Side-chain swaps in a nanobody against a Spirochaetia CAP domain-containing protein

Target, a CAP domain-containing protein from Spirochaetia (possibly a single domain of it): MRRFLLLLLLISLGCQSAEPREKKVTVNPDATPHPSDSNVPQTPVQPQVADQTIRLNAQEAKFVELVNAYRIKVGCPALILDPTLEKLARNHSRDMATRDFFSHTNPDGQSPFDRMRAAGIRYSHAAENIAHGQRTAQEVLQSWLNSAGHKKNIENCKLRYHGIGFYDVTNHWTHVFATFR

Starting nanobody, with residues numbered sequentially along the chain: QVQLVESGGGSVQAGGSLRLSCAASGQTRRVLVMGWFRQAPGKEREGVAALNLILRSTYYADSVKGRFTVSLDNAKNTVYLQMNSLKPEDTALYYCAASEKWINRALNPKAYDYWGQGTQVTVSA

Backbone model:
């Protein structure tokens, strides 16, 4: 069957290299005045993430387990779930199903990066993988890792946060990644 | 570095069974795939069975499907090859192998980084 409908694109990687001042990694993500920034714990305290028992369906939860097992084995830090990225991933999977398209750019002309910005995300690195037809987390991860471009997104150790959306009615998948500024 | 030590080889009559073991030691955390390979005299080394440690998917050569089973004891870092209904054609030196790379073709010996010394399996008619 059509498990090879992954014909999708590495658009997200190009966007990472376009950030001019991304070297400023002093971790001032919410831009409060310098003294106030210290009120937010920044000593690699993991950001608040969505409760998996509330936000993830079974296949999404399995995907998070598997993709992070892979990342650890290839020497990358585990990706951290972010509630906003999770919502974006789920919304895009549903959108592809309900408006009948298969693309990173939606019919309104918004790229994944436009959607992240509209949701208030500032990033230094970002990426997206999409898929259609795979019924399980195992199948979609295998498909993405068998594709050099999608694998590069998953193996990019500079990506730190993610969201995963599986719309099980039509088997649409969206995996979004970001590193916040 | 990963070290692999096979055991469990030996002689058996056709129709019999053997279980091979491959104990992995050293820096095994990055191993993604483990496989069993065999080489009969005068033949090239060929893939027999493999196990992807992330997906837990298994792969078998057509000649052994339904007769051989690969499995993992994660606590012992040991991969097994259960060989049932053995045939004289299964006679070979059996090798365990491991890879730290993602492999599309798990039975391709060129994809594997670490190899054991091999254990002999001999099946009498």
């Amino acid at each position: 069957m059509r498990r090879f409908l992954l014909l999708l694109l590495l658009i997200s990687l190009g966007c990472q290299s376009a950030e001019p001042r991304e070297k400023k990694v002093t971790v001032n993500p919410d831009a409060t005045p310098h003294p106030s920034d210290s009120n937010v714990p920044q000593t690699p305290v993991q950001p608040q993430v969505a409760d998996q028992t509330i936000r993830l369906n079974a296949q999404e939860a399995k995907f998070v387990e598997l993709v992070n097992a892979y990342r650890i084995k290839v020497g990358c830090p585990a990706l951290i779930l972010d509630p906003t990225l999770e919502k974006l991933a789920r919304n895009h999977s549903r959108d592809m199903a309900t408006r009948d398209f298969f693309s990173h750019t939606n019919p309104d002309g918004q790229s994944p990066f436009d959607r992240m910005r509209a949701a208030g995300i500032r990033y230094s690195h970002a990426a997206e993988n999409i898929a259609h037809g795979q019924r399980t987390a195992q199948e979609v991860l295998q498909s993405w890792l068998n594709s050099a471009g999608h694998k590069k997104n998953i193996e990019n150790c500079k990506l730190r946060y993610h969201g995963i959306g599986f719309y099980d009615v039509t088997n649409h998948w969206t995996h979004v990644f970001a590193t916040f500024r | 570095q990963v070290q692999l030590v096979e055991s469990g080889g030996g002689s058996v009559q056709a129709g019999g069974s053997l279980r091979l073991s491959c104990a992995a030691s050293g820096q095994t955390r990055r191993v993604l795939v483990m496989g069993w390979f065999r080489q009969a005299p005068g033949k090239e080394r060929e893939g027999v069975a493999a196990l992807n440690l992330i997906l837990r998917s298994t792969y078998y050569a057509d000649s052994v499907k339904g007769r051989f089973t690969v499995s993992l004891d994660n606590a012992k870092n040991t991969v097994y090859l259960q060989m049932n209904s053995l045939k004289p054609e299964d006679t070979a030196l059996y090798y365990c192998a491991a890879s730290e790379k993602w492999i599309n073709r798990a039975l391709n010996p060129k994809a594997y980084d670490y190899w054991g010394q091999g254990t002999q399996v001999t099946v009498s008619a």

All structures and binding effects described here are computed, and only experiments could confirm them.

(1) W102L, made in the starting design, is predicted to impair binding severely. The binder's Trp102, in CDR3, rests against target Tyr70 and Leu145 and donates a hydrogen bond to target Asn146. Leucine is still hydrophobic, but it has neither the broad face of the indole ring nor its NH group. The mutant cannot be placed reliably on the target, which suggests that Trp102 is an anchor whose role takes more than hydrophobicity. The starting design is kept.

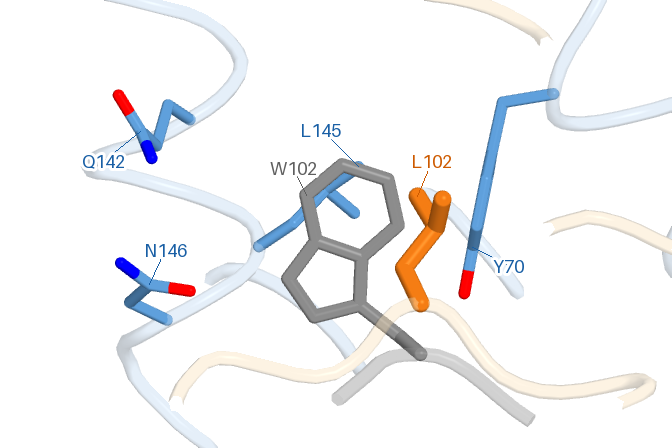
W102L overlaid on the earlier pose, with the old side chain in gray, the new one in orange and target Tyr70, Gln142, Leu145 and Asn146 in blue. Throughout, dashed lines are the polar contacts of just the one model drawn; some don't hold up in repeat predictions, and the text doesn't count them.

(2) The mutant combining R30Q, L32F and N104F is a much poorer predicted binder than the starting design. In the binder's CDR1, Arg30 lies against target Lys73 and Leu32 against both Tyr70 and Lys73, while Asn104 in CDR3 touches target Asn146. The swaps remove a positive charge and put bulky rings in place of two smaller contact residues. Crowding is a plausible cause, but no clear binding mode emerges and the loss cannot be assigned to one swap.

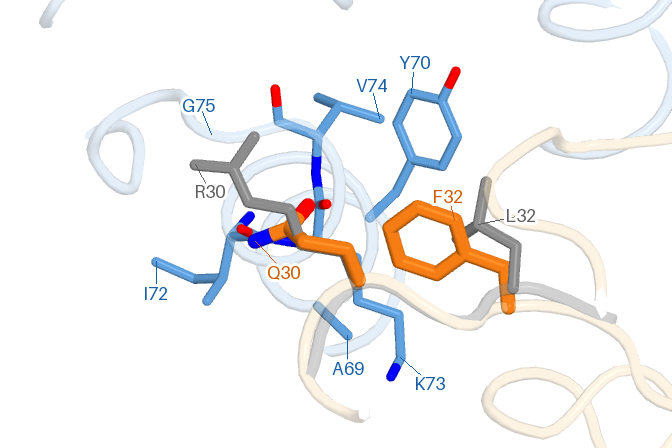
L32F and R30Q superimposed on the earlier pose, near target Tyr70, Lys73 and Val74.

(3) Together, R29D, W102Y and N104Y are strongly disfavored by the calculation, and the mutant has no well-defined position on the target. The binder's Arg29, in CDR1, hydrogen-bonds to target Lys73 through its backbone, a contact that aspartate could in principle keep. Tyrosine at 102 remains aromatic but presents its donor in a different place from tryptophan's, and tyrosine at 104 adds bulk beside target Asn146. Given mutant 1, the loss of Trp102 is a likely contributor, although it is not isolated here.

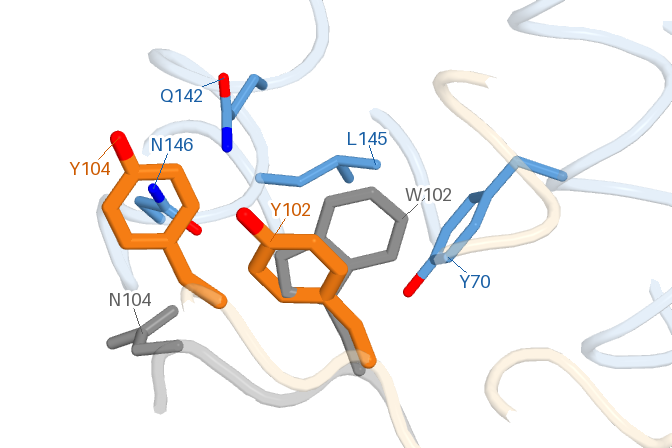
W102Y and N104Y laid over the earlier pose, with target Tyr70, Gln142, Leu145 and Asn146.

(4) With R30W, L55V and N104H, the nanobody is predicted to bind far worse than the starting design. The binder's Leu55, in CDR2, lies against target Gln138 and Gln142, and the shorter valine may not reach them. The other swaps place rigid rings where Arg30 meets target Lys73 and where Asn104 meets target Asn146. The modelled complex is too uncertain to show which change matters most.

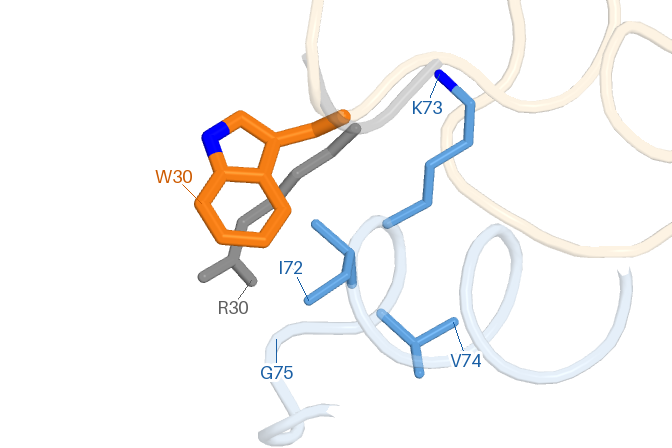
R30W overlaid on the earlier pose, beside target Ile72, Lys73, Val74 and Gly75.

(5) W102F alone is predicted to destabilize the complex greatly, leaving no dependable binding mode. Phenylalanine offers an aromatic face to target Tyr70 and Leu145, but it is smaller than tryptophan and cannot hydrogen-bond to target Asn146. Taken with the leucine result, this suggests that the site needs the full size of the indole, its NH donor, or both. The starting design remains the best design so far.

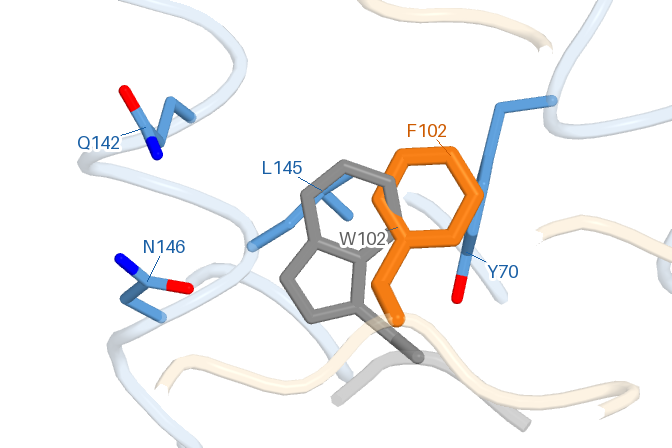
W102F superimposed on the earlier pose, among target Tyr70, Gln142, Leu145 and Asn146.

(6) The single swap L32V gives a far poorer predicted binder. The binder's Leu32 sits against target Tyr70 and Lys73, whose ring and long aliphatic stem both suit a nonpolar partner. Valine is one carbon smaller, and with it the nanobody no longer settles convincingly on the target. The side chain probably needs more reach to fill this space.

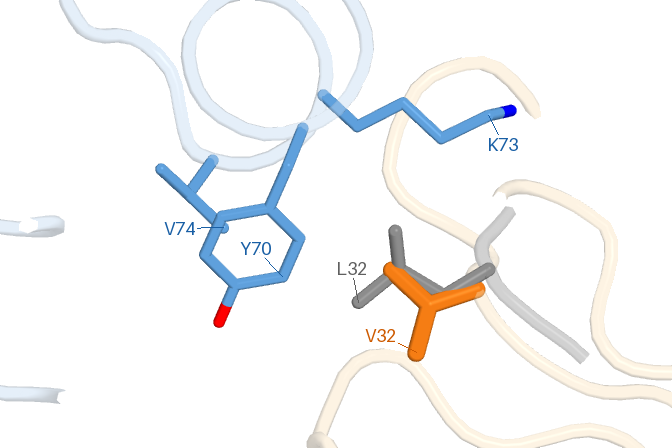
L32V with target Tyr70, Lys73 and Val74.

(7) L32I is predicted to improve binding over the starting design. The binder's Ile32 keeps leucine's contacts with target Tyr70 and Lys73, and its Trp102 now also lies against target Gln142. Isoleucine has the volume of leucine but branches next to the backbone, as valine does. Because valine fares badly, the gain seems to require that branching together with the extra carbon, perhaps seating the binder slightly differently. This mutant becomes the best design so far.

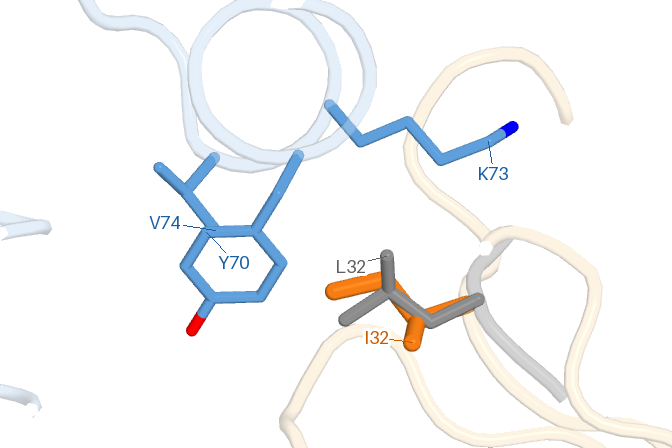
L32I next to target Tyr70, Lys73 and Val74.

(8) Adding R30Y, I54T and I103L to the Ile32 design is predicted to impair binding heavily, and no reliable complex is obtained. The binder's Ile54, in CDR2, nestles against target Ala69, Tyr70 and Lys73. Threonine is smaller and brings a hydroxyl to this largely nonpolar patch, which makes it a reasonable suspect. However, Arg30 also touches target Lys73, and Ile103 in CDR3 grazes target Asn146, so either of the other swaps could contribute.

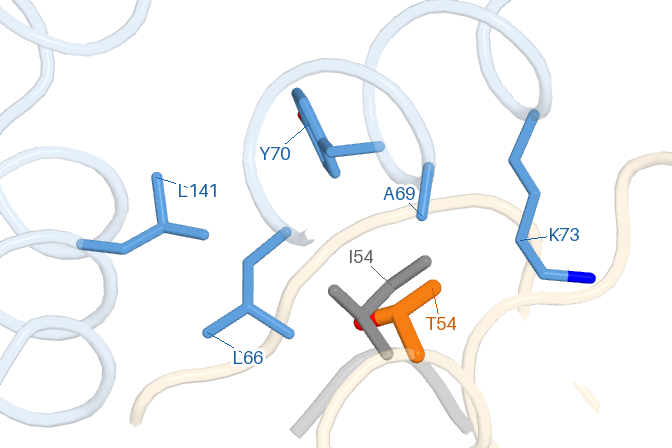
I54T laid over the earlier pose, with target Leu66, Ala69, Tyr70, Lys73 and Leu141.

(9) The calculation strongly disfavors the combination of I32D, L53R and Y59F. Aspartate puts a charge where the binder's Ile32 makes nonpolar contact with target Tyr70 and Lys73. In CDR2, phenylalanine lacks the hydroxyl that Tyr59 can use for its hydrogen bond to target Gln142, while Leu53 has no persistent target contact to lose. The mutant's placement is uncertain, and the nearby lysine evidently does not make an acid at 32 enough to rescue this combination.

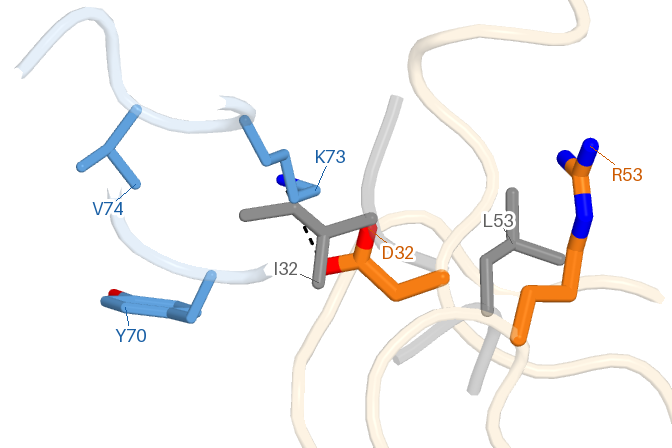
I32D and L53R, shown with target Tyr70, Lys73 and Val74.

(10) The mutant carrying I32L, I54L and L55Y is predicted to bind much worse than the best design so far. The first swap undoes the gain of mutant 7. The second reshapes the binder side chain facing target Ala69, Tyr70 and Lys73, and the third introduces a large ring where Leu55 touches target Gln142. Leu32 supports a defined complex in the starting design, so the absence of one here points toward the CDR2 swaps.

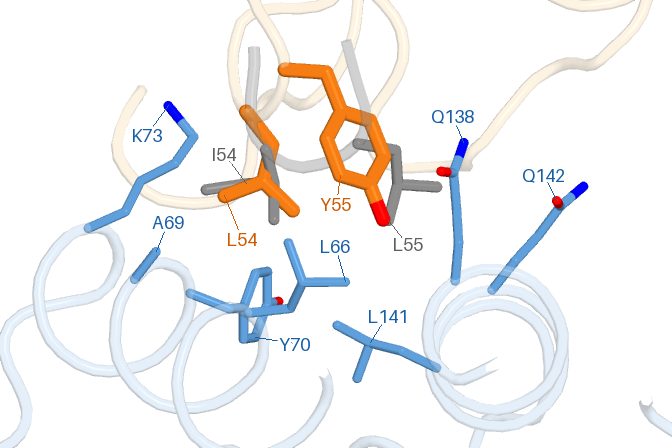
I54L and L55Y near target Ala69, Tyr70, Lys73, Gln138 and Gln142.

(11) On its own, I54L is predicted to destabilize the complex sharply, again leaving no trustworthy placement. This swap could therefore account for mutant 10 without any help from L55Y. Leucine matches isoleucine in size and hydrophobicity, so the surface formed by target Ala69, Tyr70 and Lys73 appears to select for shape at binder position 54. The Ile32 design, with Ile54 intact, is retained.

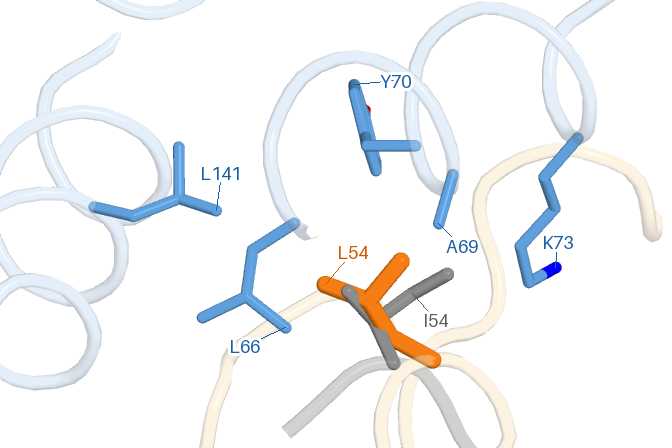
I54L with target Leu66, Ala69, Tyr70, Lys73 and Leu141.

(12) L53W, R56G and N104T together make a much poorer predicted binder, with no settled binding mode. In the best design so far, the binder's Asn104 lies against target Asn146 and hydrogen-bonds to its backbone, which the shorter threonine may be unable to do. Leu53 and Arg56 make no lasting target contact in that design, but a bulky tryptophan and a flexible glycine could alter the CDR2 loop that carries Ile54 and Leu55. These explanations cannot be separated.

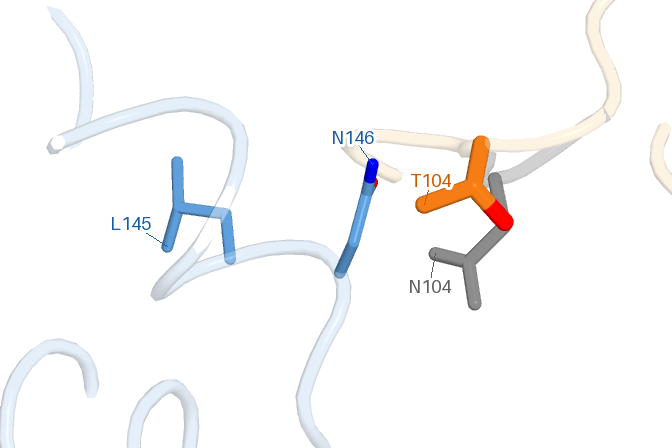
N104T overlaid on the earlier pose, beside target Leu145 and Asn146.

(13) The mutant with R29E, R30S and A106I is predicted to bind better than the Ile32 design. The binder's Glu29 keeps the backbone hydrogen bond to target Lys73, Ser30 only brushes that lysine where Arg30 lay against it, and position 106 in CDR3 has no regular target contact before or after. The contacts thus offer no clear explanation. Removing two positive charges near Lys73 may ease repulsion, but no swap is tested alone. All three are carried forward in the new best design so far.

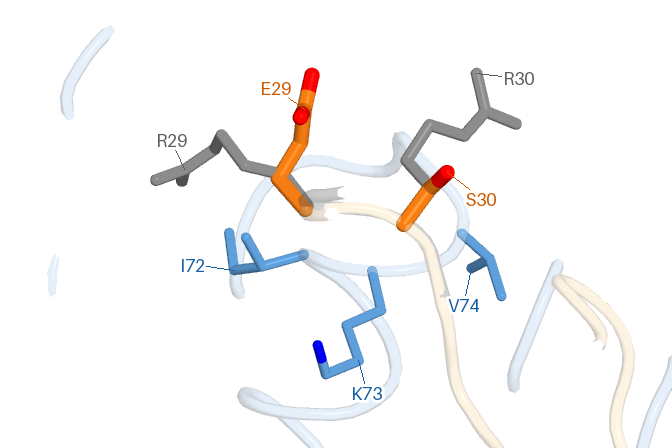
R29E and R30S near target Ile72, Lys73 and Val74.

(14) Applying E29R, R105D and A111E to mutant 13 leaves predicted binding essentially unchanged. The binder's restored Arg29 makes the same backbone hydrogen bond to target Lys73, as expected of a contact that does not use the side chain. Positions 105 and 111, both in CDR3, form no stable target contact in either design. A neutral total can conceal opposing effects, so the swaps are not necessarily harmless individually. Mutant 13 stays the best design so far.

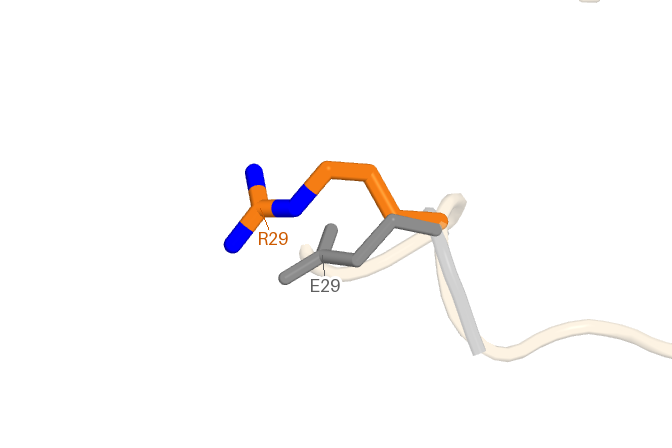
E29R, with no target residue close enough to be drawn.

(15) L55N, R56Y and W102E are jointly predicted to impair binding drastically, and the mutant finds no convincing fit. Glutamate replaces the binder's Trp102, which touches target Tyr70, Gln142 and Leu145 and hydrogen-bonds to Asn146. Asparagine replaces the nonpolar Leu55 against target Gln138 and Gln142. In mutant 13, the binder's Arg56 forms a salt bridge with target Glu65 while lying near the like-charged Lys62, and tyrosine removes both the attraction and the repulsion. Earlier single swaps suggest that losing Trp102 would be damaging enough by itself.

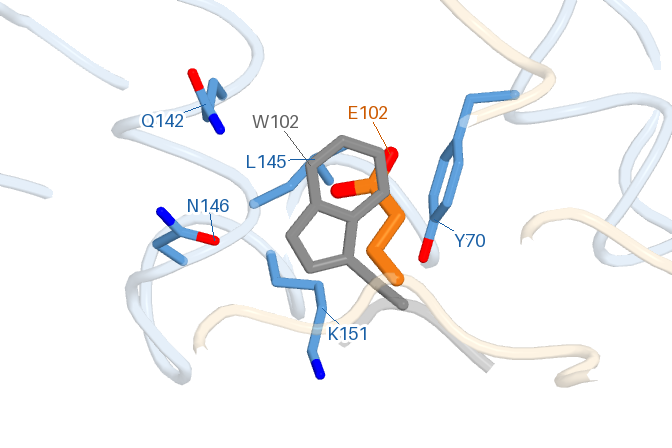
W102E superimposed on the earlier pose, with target Tyr70, Gln142, Leu145, Asn146 and Lys151.

(16) Introduced alone into mutant 13, A111E is strongly disfavored by the calculation. Neither alanine nor glutamate at this binder position touches the target consistently, so the contacts do not explain the loss. An indirect effect on the conformation of CDR3 is possible. The same swap appears in the neutral mutant 14, which suggests that E29R and R105D, singly or together, offset it there. Ala111 is kept.

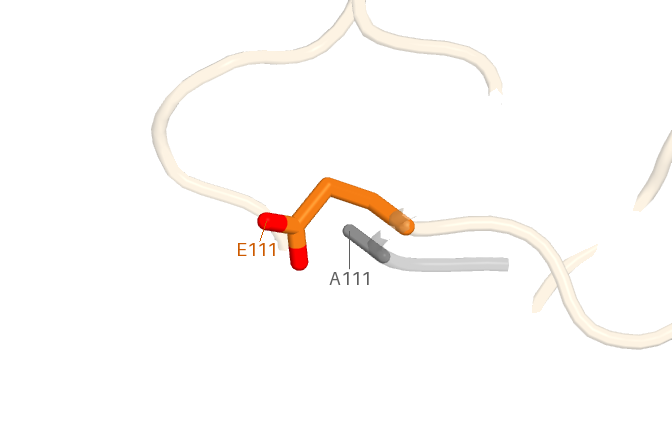
A111E, with no target residue near enough to be shown.

(17) The combination of E29R, E100L and R105D is predicted to stabilize the complex relative to mutant 13. The binder's Arg29 preserves the backbone hydrogen bond to target Lys73, and CDR3 positions 100 and 105 have no sustained target contact before or after, so no new contact at these positions accounts for the gain. This mutant shares E29R and R105D with mutant 14, but keeps Ala111 and adds Leu100. Changes in loop shape or charge distribution may be responsible, though no single swap can be credited. All three are retained.

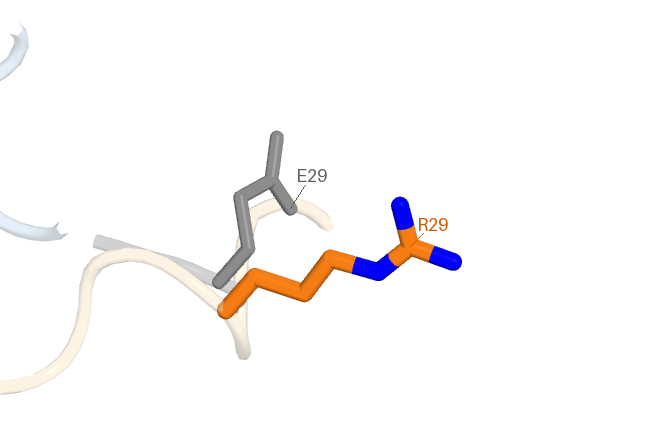
E29R, without any target residue in drawing range.

Mutant 17 is the best design overall. It is a far better predicted binder than the starting nanobody, has a confidently modelled interface, and differs from the start by R30S, L32I, E100L, R105D and A106I.

Final sequence: QVQLVESGGGSVQAGGSLRLSCAASGQTRSVIVMGWFRQAPGKEREGVAALNLILRSTYYADSVKGRFTVSLDNAKNTVYLQMNSLKPEDTALYYCAASLKWINDILNPKAYDYWGQGTQVTVSA

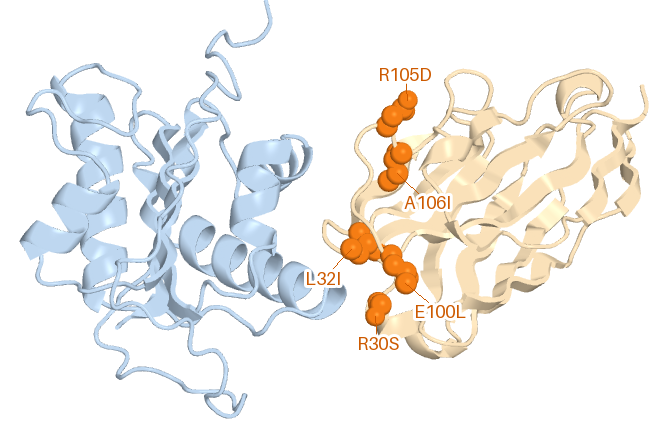
The final complex, with the target in pale blue, the binder in pale orange and the side chains that differ from the start as orange spheres.

Against this helical surface, the predictions favor closely fitted nonpolar side chains supported by hydrogen bonds. The clearest preferences are tryptophan at binder position 102, spanning target Tyr70, Gln142 and Leu145 and bonding to Asn146, and isoleucine at both 32 and 54, against target Tyr70 and Lys73. The final model also keeps the binder's Leu55 against target Gln138 and Gln142, Tyr59 bonded to Gln142, and Asn104 bonded to Asn146, although these three residues are only ever swapped in combinations. Binder positions 29 and 31 engage target Lys73 through the backbone, and 29 accommodates either arginine or glutamate. The predictions argue against replacing Trp102, shortening position 32 to valine, using leucine at 54, or introducing Glu111 alone. They leave more room for change at the rim, at 29 and 30, and at CDR3 positions 100, 105 and 106, where the favored swaps act in groups and add no direct contact.